Notebook: nanobody mutations against a winged helix-turn-helix protein

The target was a winged helix-turn-helix domain-containing protein from Planktothrix.

Target sequence, numbered from its first residue: MCQSLYLKPLEWRCLNRDLQDPYLPKTYKQRIQIILLTDEGKTQSEICQLLGCSAMTARRWMLMTKQGKAEQWNNQPIGRPQKVNQDYLLRLEELLKHRPKEFGSKSEYWKAKSLAKQLKREFGVEISDRHINRLLKQRGLTLAEFNANLQGESTL

Starting nanobody, numbered straight through from its first residue: QVQLQESGGGLVQAGGSLRLSCAASGQTSSLDVMGWFRQAPGKEREFVALINLDNDNTYYADSVQGRFTISRDNAETTVYLQMNSLKPEDTAVYYCAAGAVPSYSSLERYGYWGQGTQVTVSS

Predicted starting complex, target first:
């Protein structure tokens, strides 16, 4: 049996439970995987080989684990007063470049609800479908127009 | 909710080859790793090989490095273990395992296990 080096028993159980979530974004899944492998005593080199993550990403989450901050794997930046910030908006635009199926959805195209759900998983901030549509309109797009453009691209 | 089925075991002469298969069915989208473990009579179950299903990175036990190759079918959640240059000490029940964290040192990372397939290597 491998000994737990850094995680409290509750943290270990919660991370294993969270890892079973089929809607967990790949980035967050990888953070949890790094945390659990660090807790098993794996080196940075071993973690990069096993997960295919960058050395920078592995080093960051190994350090967070060793500092007792593993529970912050999905936290928002400290001191943020707003629900929606620039990082949220940049991520919204990034998601629109990919299909929902890449994130565990059966839908071929994004809907405001599915975008809100995905962003809630990544940022912990829930906003309404109407708010998502307003944010897109501020950037000159509707989901209908964007989904139509996505149909014209044979990238996936 | 995930079922694993091994096949391909059997009796082979030393120096020979076998190819094991493991088909995963059910809710396989949560799996990030599949691998092979083996257990000889009277011994503990030991790691053989793993493949990370996200990027196809592989990892092997020292005892099989260079002789065994793990691979998978891109279209299905099926993994294969090609075993070459087999030795009598490779005789064991081979188990397919699957989980969410690639680990070669913790059986608890593998939440799903097959029933096992016997590999016997005669001298």
């Amino acid at each position: 049996m491998c000994q737990s080096l850094y995680l409290k028993p509750l943290e270990w159980r919660c991370l294993n439970r969270d890892l079973q979530d089929p809607y967990l974004p790949k980035t967050y899944k990888q953070r949890i995987q790094i945390i659990l492998l660090t807790d098993e005593g794996k080196t940075q080199s071993e973690i990069c080989q096993l997960l295919g993550c960058s050395a920078m990403t592995a080093r960051r989450w190994m350090l967070m684990t060793k500092q007792g901050k593993a529970e912050q794997w999905n936290n928002q930046p400290i001191g943020r007063p707003q629900k929606v910030n620039q990082d949220y908006l940049l991520r919204l635009e990034e998601l629109l470049k990919h299909r929902p199926k890449e994130f565990g959805s059966k839908s071929e195209y994004w809907k405001a609800k599915s975008l809100a759900k995905q962003l809630k998983r990544e940022f912990g901030v829930e906003i309404s479908d109407r708010h998502i549509n307003r944010l897109l309109k501020q950037r000159g797009l509707t989901l209908a127009e964007f989904n139509a453009n996505l149909q014209g691209e044979s990238t996936l | 909710q995930v079922q694993l089925q091994e096949s391909g075991g059997g009796l082979v002469q030393a120096g020979g080859s076998l190819r094991l298969s493991c088909a995963a069915s059910g809710q396989t989208s949560s799996l990030d790793v599949m691998g092979w473990f083996r257990q000889a009579p009277g011994k503990e179950r030991e790691f053989v090989a793993l493949i990370n299903l996200d990027n196809d990175n592989t990892y092997y036990a020292d005892s099989v490095q260079g002789r065994f190759t793990i691979s998978r079918d891109n279209a299905e959640t099926t993994v294969y273990l090609q075993m070459n240059s087999l030795k009598p000490e490779d005789t064991a029940v081979y188990y397919c395992a699957a989980g969410a964290v690639p680990s070669y040192s913790s059986l608890e990372r593998y939440g799903y296990w097959g029933q096992g397939t016997q590999v016997t290597v005669s001298s």

All structures and effects below were computed from models of the interface; none was measured at the bench.

The first step was p.Asp32Glu, in CDR1 of the binder. Affinity annotation (p.Asp32Glu): predicted decline from the working design. Binder Asp32 had packed against target Lys29, formed a salt bridge with it and hydrogen-bonded to target Gln33. With Glu32 the model no longer settled on a reliable placement, so no new contacts could be read. Glutamate keeps the negative charge but is longer, so the extra length may have suited this spot poorly. Asp32 was kept.

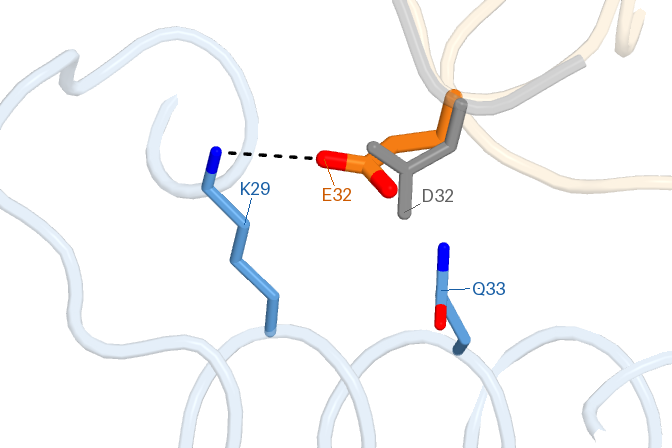
Close-up of p.Asp32Glu with target Lys29 and Gln33; the old side chain is gray, the new one orange and the target's residues blue. Only one of the repeated predictions is pictured each time, with dashes for its possible hydrogen bonds; the text counts only contacts that most of the models share.

The next step was p.Ser105Val, in CDR3. Predicted binding affinity following p.Ser105Val turned out much lower. Binder Ser105 had hydrogen-bonded to target Lys42. The model with Val105 gave no dependable pose, and its contacts were left unread. Valine's side chain is nonpolar and cannot replace a serine hydroxyl in a hydrogen bond, which probably counted against it beside a charged lysine. The working design stayed as it was.

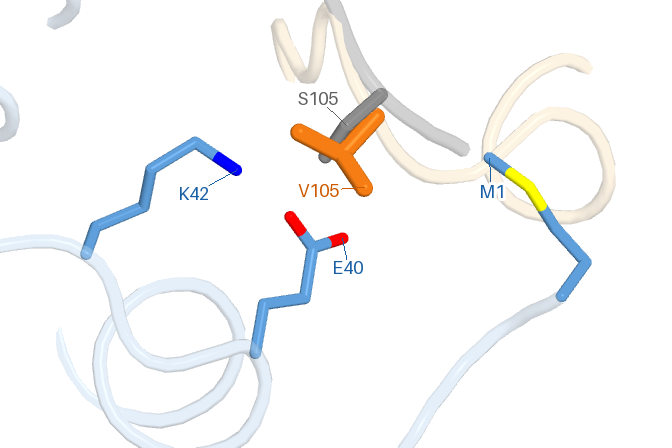
Close-up of p.Ser105Val with target Met1, Glu40 and Lys42.

The following step returned to CDR1 with p.Asp32Ser. With p.Asp32Ser introduced, the predicted verdict for binding was improvement. The salt bridge from position 32 was gone, but binder Ser32 hydrogen-bonded to both target Lys29 and target Gln33. Elsewhere, binder Asp54 in CDR2 picked up a salt bridge with Lys29, and binder Ser30 packed against target Gln20. A likely reading is that a small polar residue was enough at position 32 once Asp54 answered the lysine's charge. Ser32 entered the working design.

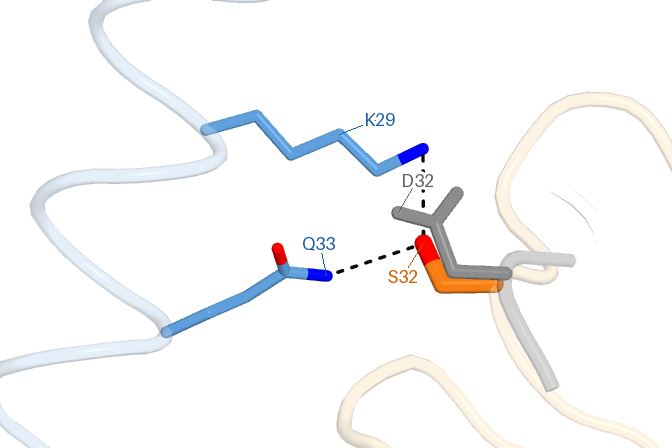
Close-up of p.Asp32Ser with target Lys29 and Gln33.

Next came p.Ser30Asn, also in CDR1. Affinity annotation (p.Ser30Asn): no predicted departure from the working design. Binder Ser30 had packed against target Gln20. Asn30 kept that packing and added a hydrogen bond to the backbone of Gln20. The extra bond brought no visible benefit, perhaps because this polar edge of the interface contributes little. Ser30 was retained.

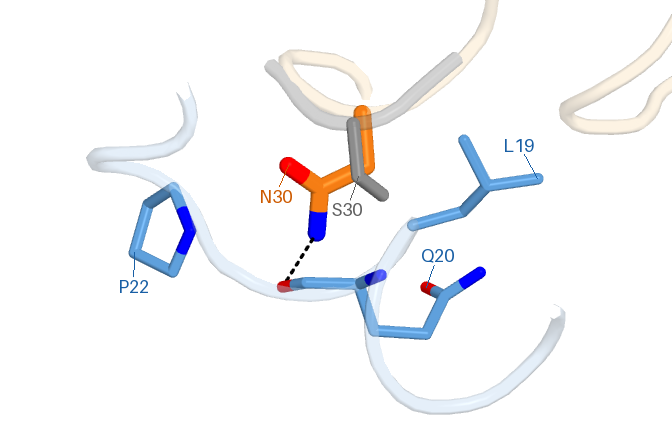
Close-up of p.Ser30Asn with target Leu19, Gln20 and Pro22.

The next step was p.Tyr112Asn, near the end of CDR3. Predicted binding affinity following p.Tyr112Asn turned out essentially unchanged. Binder Tyr112 had made only marginal contact with target Gln20, and Asn112 made no lasting contact with the target at all. Removing a large aromatic side chain probably cost little because it had so little to hold. Tyr112 stayed in the working design.

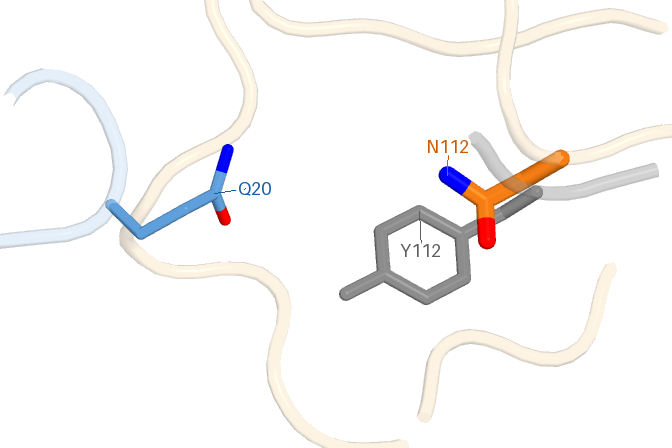
Close-up of p.Tyr112Asn with target Gln20.

A paired step followed, p.Asn57Asp/p.Val101Leu, joining a CDR2 change to a CDR3 change. With the pair introduced, the predicted verdict for binding was severe impairment. Binder Asn57 had hydrogen-bonded to the backbone of target Gln49, and binder Val101 had packed against target Leu37. Neither replacement could be placed with confidence. The first mutation added a negative charge and the second a larger nonpolar side chain; either might have been harmful, and the pair could not show which. Both were dropped.

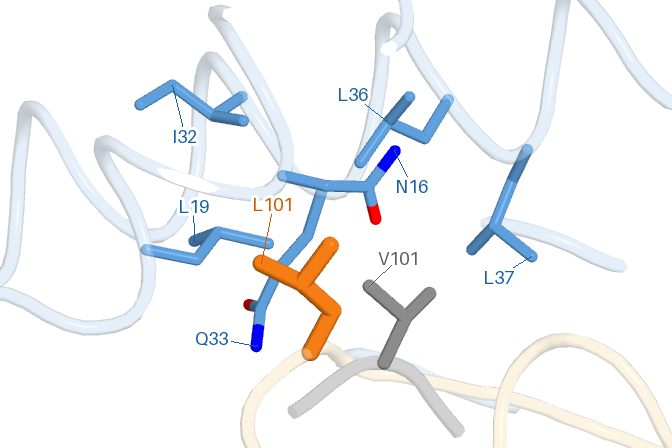
Close-up of p.Val101Leu, laid onto the earlier design's pose, with target Asn16, Leu19, Ile32, Gln33, Leu36 and Leu37.

Position 57 was then changed alone, as p.Asn57Ser. Affinity annotation (p.Asn57Ser): no predicted departure from the working design. The hydrogen bond from binder Asn57 to the backbone of target Gln49 disappeared, leaving Ser57 in light contact with target Gln49 and Leu50. That bond was therefore probably not critical in this context, and a smaller, neutral polar residue was tolerated. Asn57 was kept.

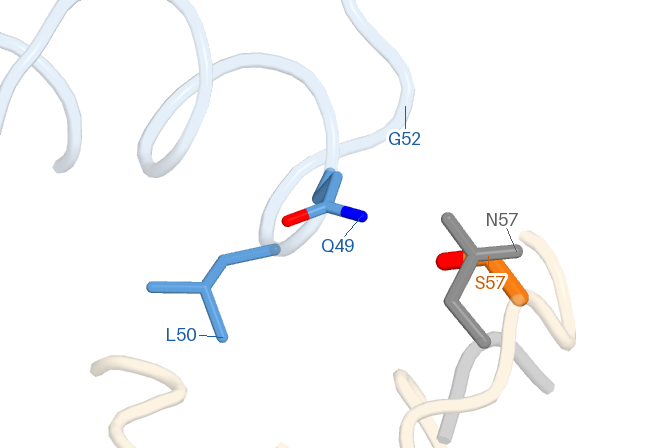
Close-up of p.Asn57Ser with target Gln49, Leu50 and Gly52.

The next step was p.Ser103Lys, in CDR3. Predicted binding affinity following p.Ser103Lys turned out far lower. In the working design, binder Ser103 had only grazed target Glu40 and Lys42. The model found no trustworthy position for Lys103. Its positive charge might have attracted Glu40, but it would also have met the like charge of Lys42, and lysine is much bulkier than serine. Size, repulsion or both may explain the loss. Ser103 remained.

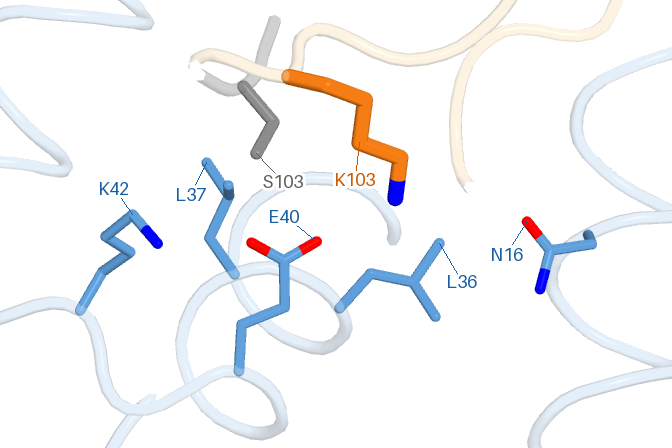
Close-up of p.Ser103Lys, laid onto the earlier design's pose, with target Asn16, Leu36, Leu37, Glu40 and Lys42.

Another pair came next, p.Leu50Trp/p.Tyr104Glu, in CDR2 and CDR3. With both introduced, the predicted verdict for binding was severe impairment. Binder Trp50 still packed against target Leu50, as binder Leu50 had. Binder Tyr104 had packed against the same target leucine and hydrogen-bonded to target Glu46; Glu104 gave up both contacts and formed a salt bridge with target Lys42. The lost packing may have outweighed the new charge pairing, though the contacts do not fully account for so large a drop, nor do they assign it to one mutation. Neither was carried forward.

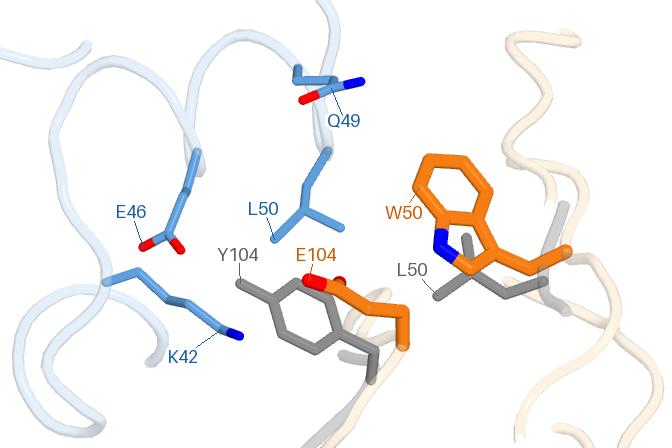
Close-up of p.Leu50Trp/p.Tyr104Glu with target Lys42, Glu46, Gln49 and Leu50.

The next pair was p.Tyr59Gln/p.Val101Phe, again spanning CDR2 and CDR3. Affinity annotation (p.Tyr59Gln/p.Val101Phe): large predicted decline from the working design. Binder Tyr59 had packed against target Gln49, and binder Val101 against target Leu37. Neither new side chain was placed reliably. Glutamine removed an aromatic ring, while phenylalanine put a much larger group where valine had been; either change could have hurt, and their effects were not separated. Tyr59 and Val101 stayed.

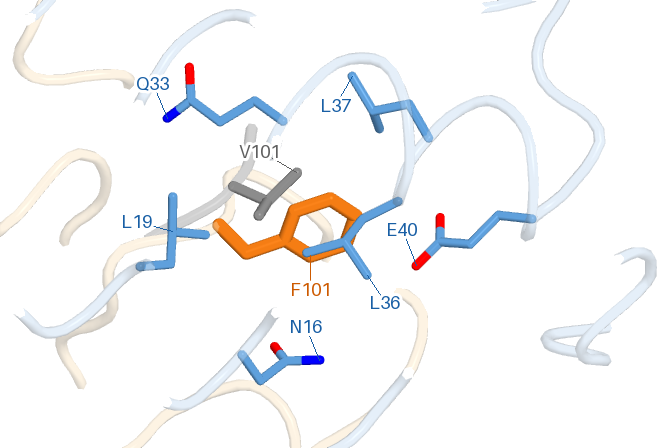
Close-up of p.Val101Phe with target Asn16, Leu19, Gln33, Leu36, Leu37 and Glu40.

Then came p.Arg109Tyr, late in CDR3. Predicted binding affinity following p.Arg109Tyr turned out far higher. Binder Arg109 had packed against target Glu40 and formed a salt bridge with it. Tyr109 exchanged that for packing against target Trp12, Asn16 and Leu36, plus a hydrogen bond to Trp12. Binder Pro102 lost its packing against target Leu50. An aromatic side chain probably suited the tryptophan and leucine better than a charged one did, enough to repay the missing salt bridge. Tyr109 joined the working design.

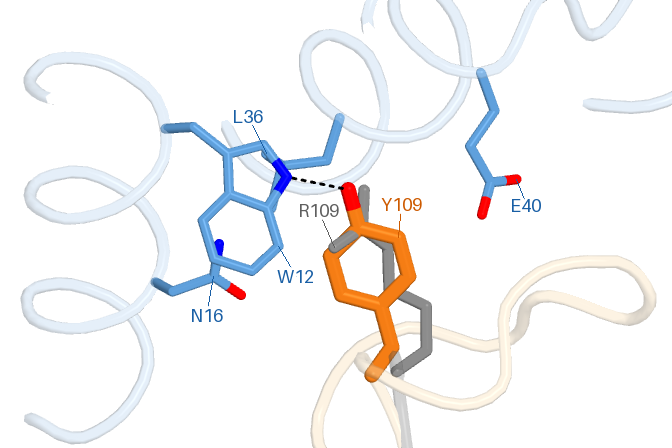
Close-up of p.Arg109Tyr with target Trp12, Asn16, Leu36 and Glu40.

The next step combined two CDR3 mutations, p.Ala100Ser/p.Tyr104Asp. With the pair introduced, the predicted verdict for binding was improvement. Binder Ser100 kept what Ala100 had: packing against target Leu19 and a hydrogen bond from its own backbone to target Gln33. Asp104 still packed against target Leu50, but replaced Tyr104's hydrogen bond to target Glu46 and packing on target Lys42 with a salt bridge to Lys42.

Contacts also shifted elsewhere. Binder Asp54 now packed against target Lys26 and Lys29, and binder Asn52 moved its hydrogen bond from the backbone of target Leu50 to that of Leu51. Binder Ser32 lost its bond to Gln33, and binder Leu50 its packing on target Leu50. Opposite charges at Asp104 and Lys42 offer a plausible reason for the gain, but the pair did not isolate it. Both mutations were carried forward.

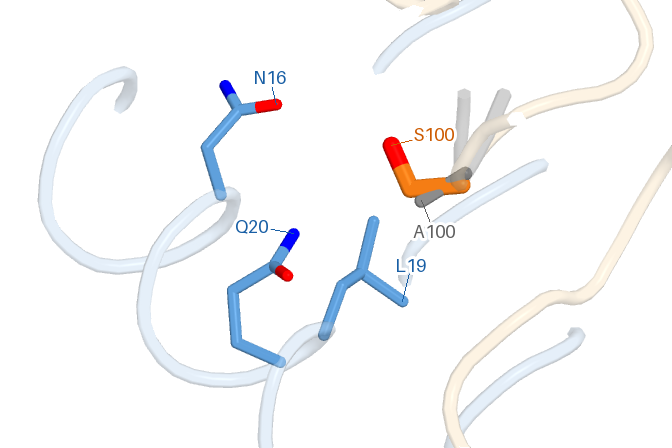
Close-up of p.Ala100Ser with target Asn16, Leu19 and Gln20.

The following pair was p.Ser30Leu/p.Pro102Arg, in CDR1 and CDR3. Affinity annotation (p.Ser30Leu/p.Pro102Arg): large predicted decline from the working design. Binder Ser30 by then had no lasting target contact, while binder Pro102 packed against target Gln33 and Leu51. The model could not place either replacement with confidence. Arginine's size and charge may have fitted poorly where compact proline had packed, but a contribution from Leu30 could not be excluded. The working design was unchanged.

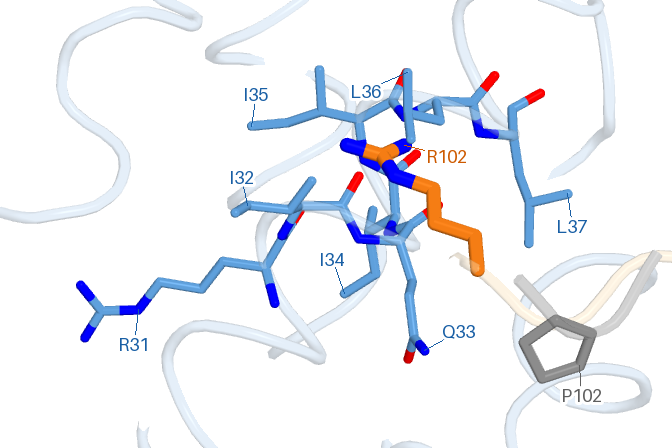
Close-up of p.Pro102Arg, laid onto the earlier design's pose, with target Arg31, Ile32, Gln33, Ile34, Ile35, Leu36 and Leu37.

The next step was p.Thr58Ser/p.Tyr109Phe, in CDR2 and CDR3. Predicted binding affinity following the pair turned out about the same. Binder Ser58 touched target Gln49 as lightly as Thr58 had. Phe109 kept the packing against target Trp12 and Leu36 but lost Tyr109's hydrogen bond to Trp12; binder Ser103 gained one to target Glu40. The retained aromatic packing may matter more than the lost bond, although the pair left room for compensation. Thr58 and Tyr109 were kept.

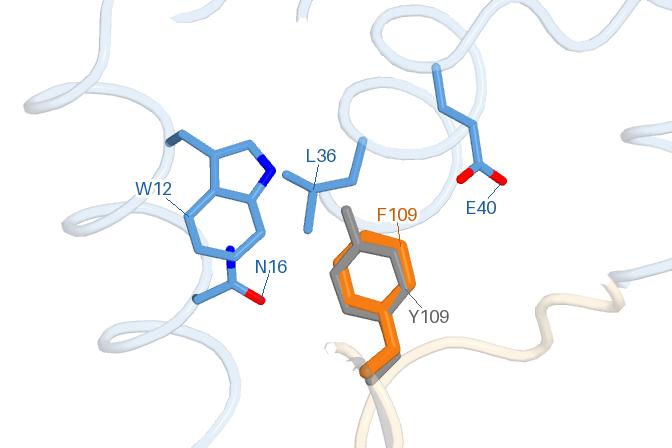
Close-up of p.Tyr109Phe with target Trp12, Asn16, Leu36 and Glu40.

Position 104 was then tested alone, with p.Asp104Glu. With p.Asp104Glu introduced, the predicted verdict for binding was impairment. Glu104 preserved the salt bridge with target Lys42 but lost the packing against target Leu50 and sat near the like charge of target Glu46. In CDR2, binder Asn52 lost its hydrogen bond to the backbone of target Leu51, Asp54 its packing on Lys29, and Asn57 its packing on Leu51. New contacts from binder Ser32 to Gln33 and binder Glu108 to target Cys2 did not make up for this. The longer acid probably fitted less well between these neighbors. Asp104 stayed.

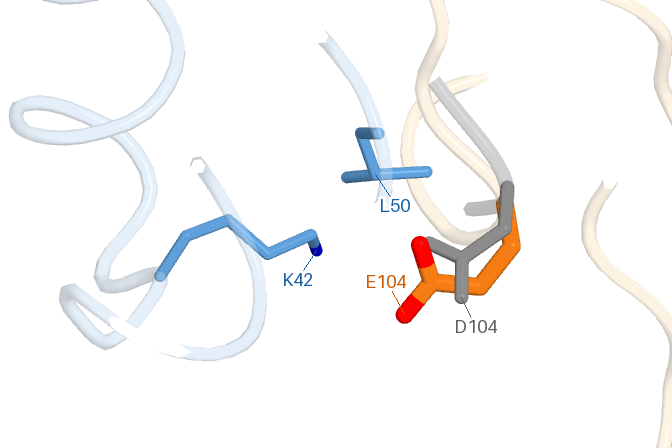
Close-up of p.Asp104Glu with target Lys42 and Leu50.

The next step was p.Asn57Gly/p.Tyr109Arg, in CDR2 and CDR3. Affinity annotation (p.Asn57Gly/p.Tyr109Arg): predicted decline from the working design. Binder Asn57 had hydrogen-bonded to the backbone of target Gln49 and Leu50 and packed against Leu51 and Gly52; Gly57, with no side chain to offer, held none of these. Arg109 regained a salt bridge with target Glu40 and a hydrogen bond to Asn16, but lost the aromatic contacts with Trp12 and Leu36. Binder Asp54 also lost its packing on Lys26 and Lys29. Both losses may have contributed, in unknown shares. The pair was rejected.

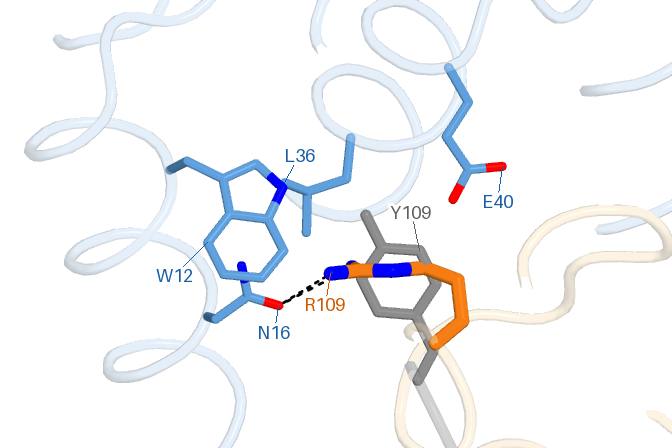
Close-up of p.Tyr109Arg with target Trp12, Asn16, Leu36 and Glu40.

The best design overall was therefore the one carrying p.Asp32Ser/p.Ala100Ser/p.Tyr104Asp/p.Arg109Tyr, with predicted binding far better than that of the starting nanobody.

Final nanobody sequence: QVQLQESGGGLVQAGGSLRLSCAASGQTSSLSVMGWFRQAPGKEREFVALINLDNDNTYYADSVQGRFTISRDNAETTVYLQMNSLKPEDTAVYYCAAGSVPSDSSLEYYGYWGQGTQVTVSS

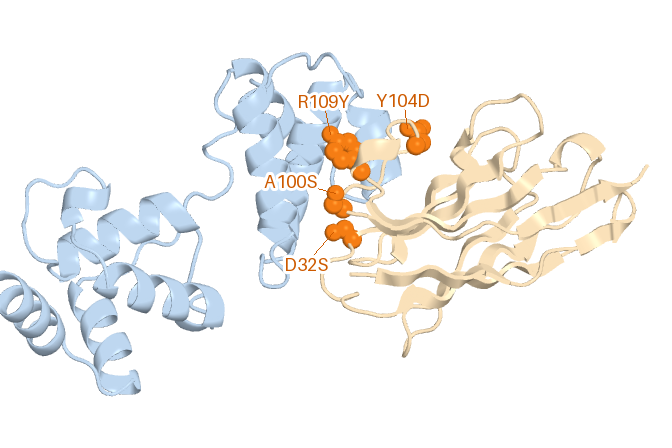
The whole final complex, with the target pale blue, the binder pale orange and the side chains that differ from the start shown as orange spheres.

For this target, the predictions favor an aromatic residue at binder position 109, facing target Trp12 and Leu36. Tyrosine was strongly preferred to arginine when tested alone, and phenylalanine looked equivalent in a paired step. At position 104, they favor a short acid that can pair with target Lys42 while packing on target Leu50; glutamate was worse. Position 32 favors small, polar serine over either acid, with binder Asp54 meeting the charge of target Lys29. Ser105 is best left polar beside Lys42.

Compact residues appear to suit the middle of CDR3. Lysine at 103 was strongly disfavored, and larger residues at 101 and 102 appeared only in pairs that failed, so caution is warranted there without firm blame. Asn57 tolerated serine, but aspartate and glycine came only in losing pairs. Positions 30 and 112 seem to offer little: asparagine changed nothing at either. The predictions advise against giving up aromatic packing at Trp12 for a salt bridge with Glu40, and against assuming that a longer side chain of the same charge will fit.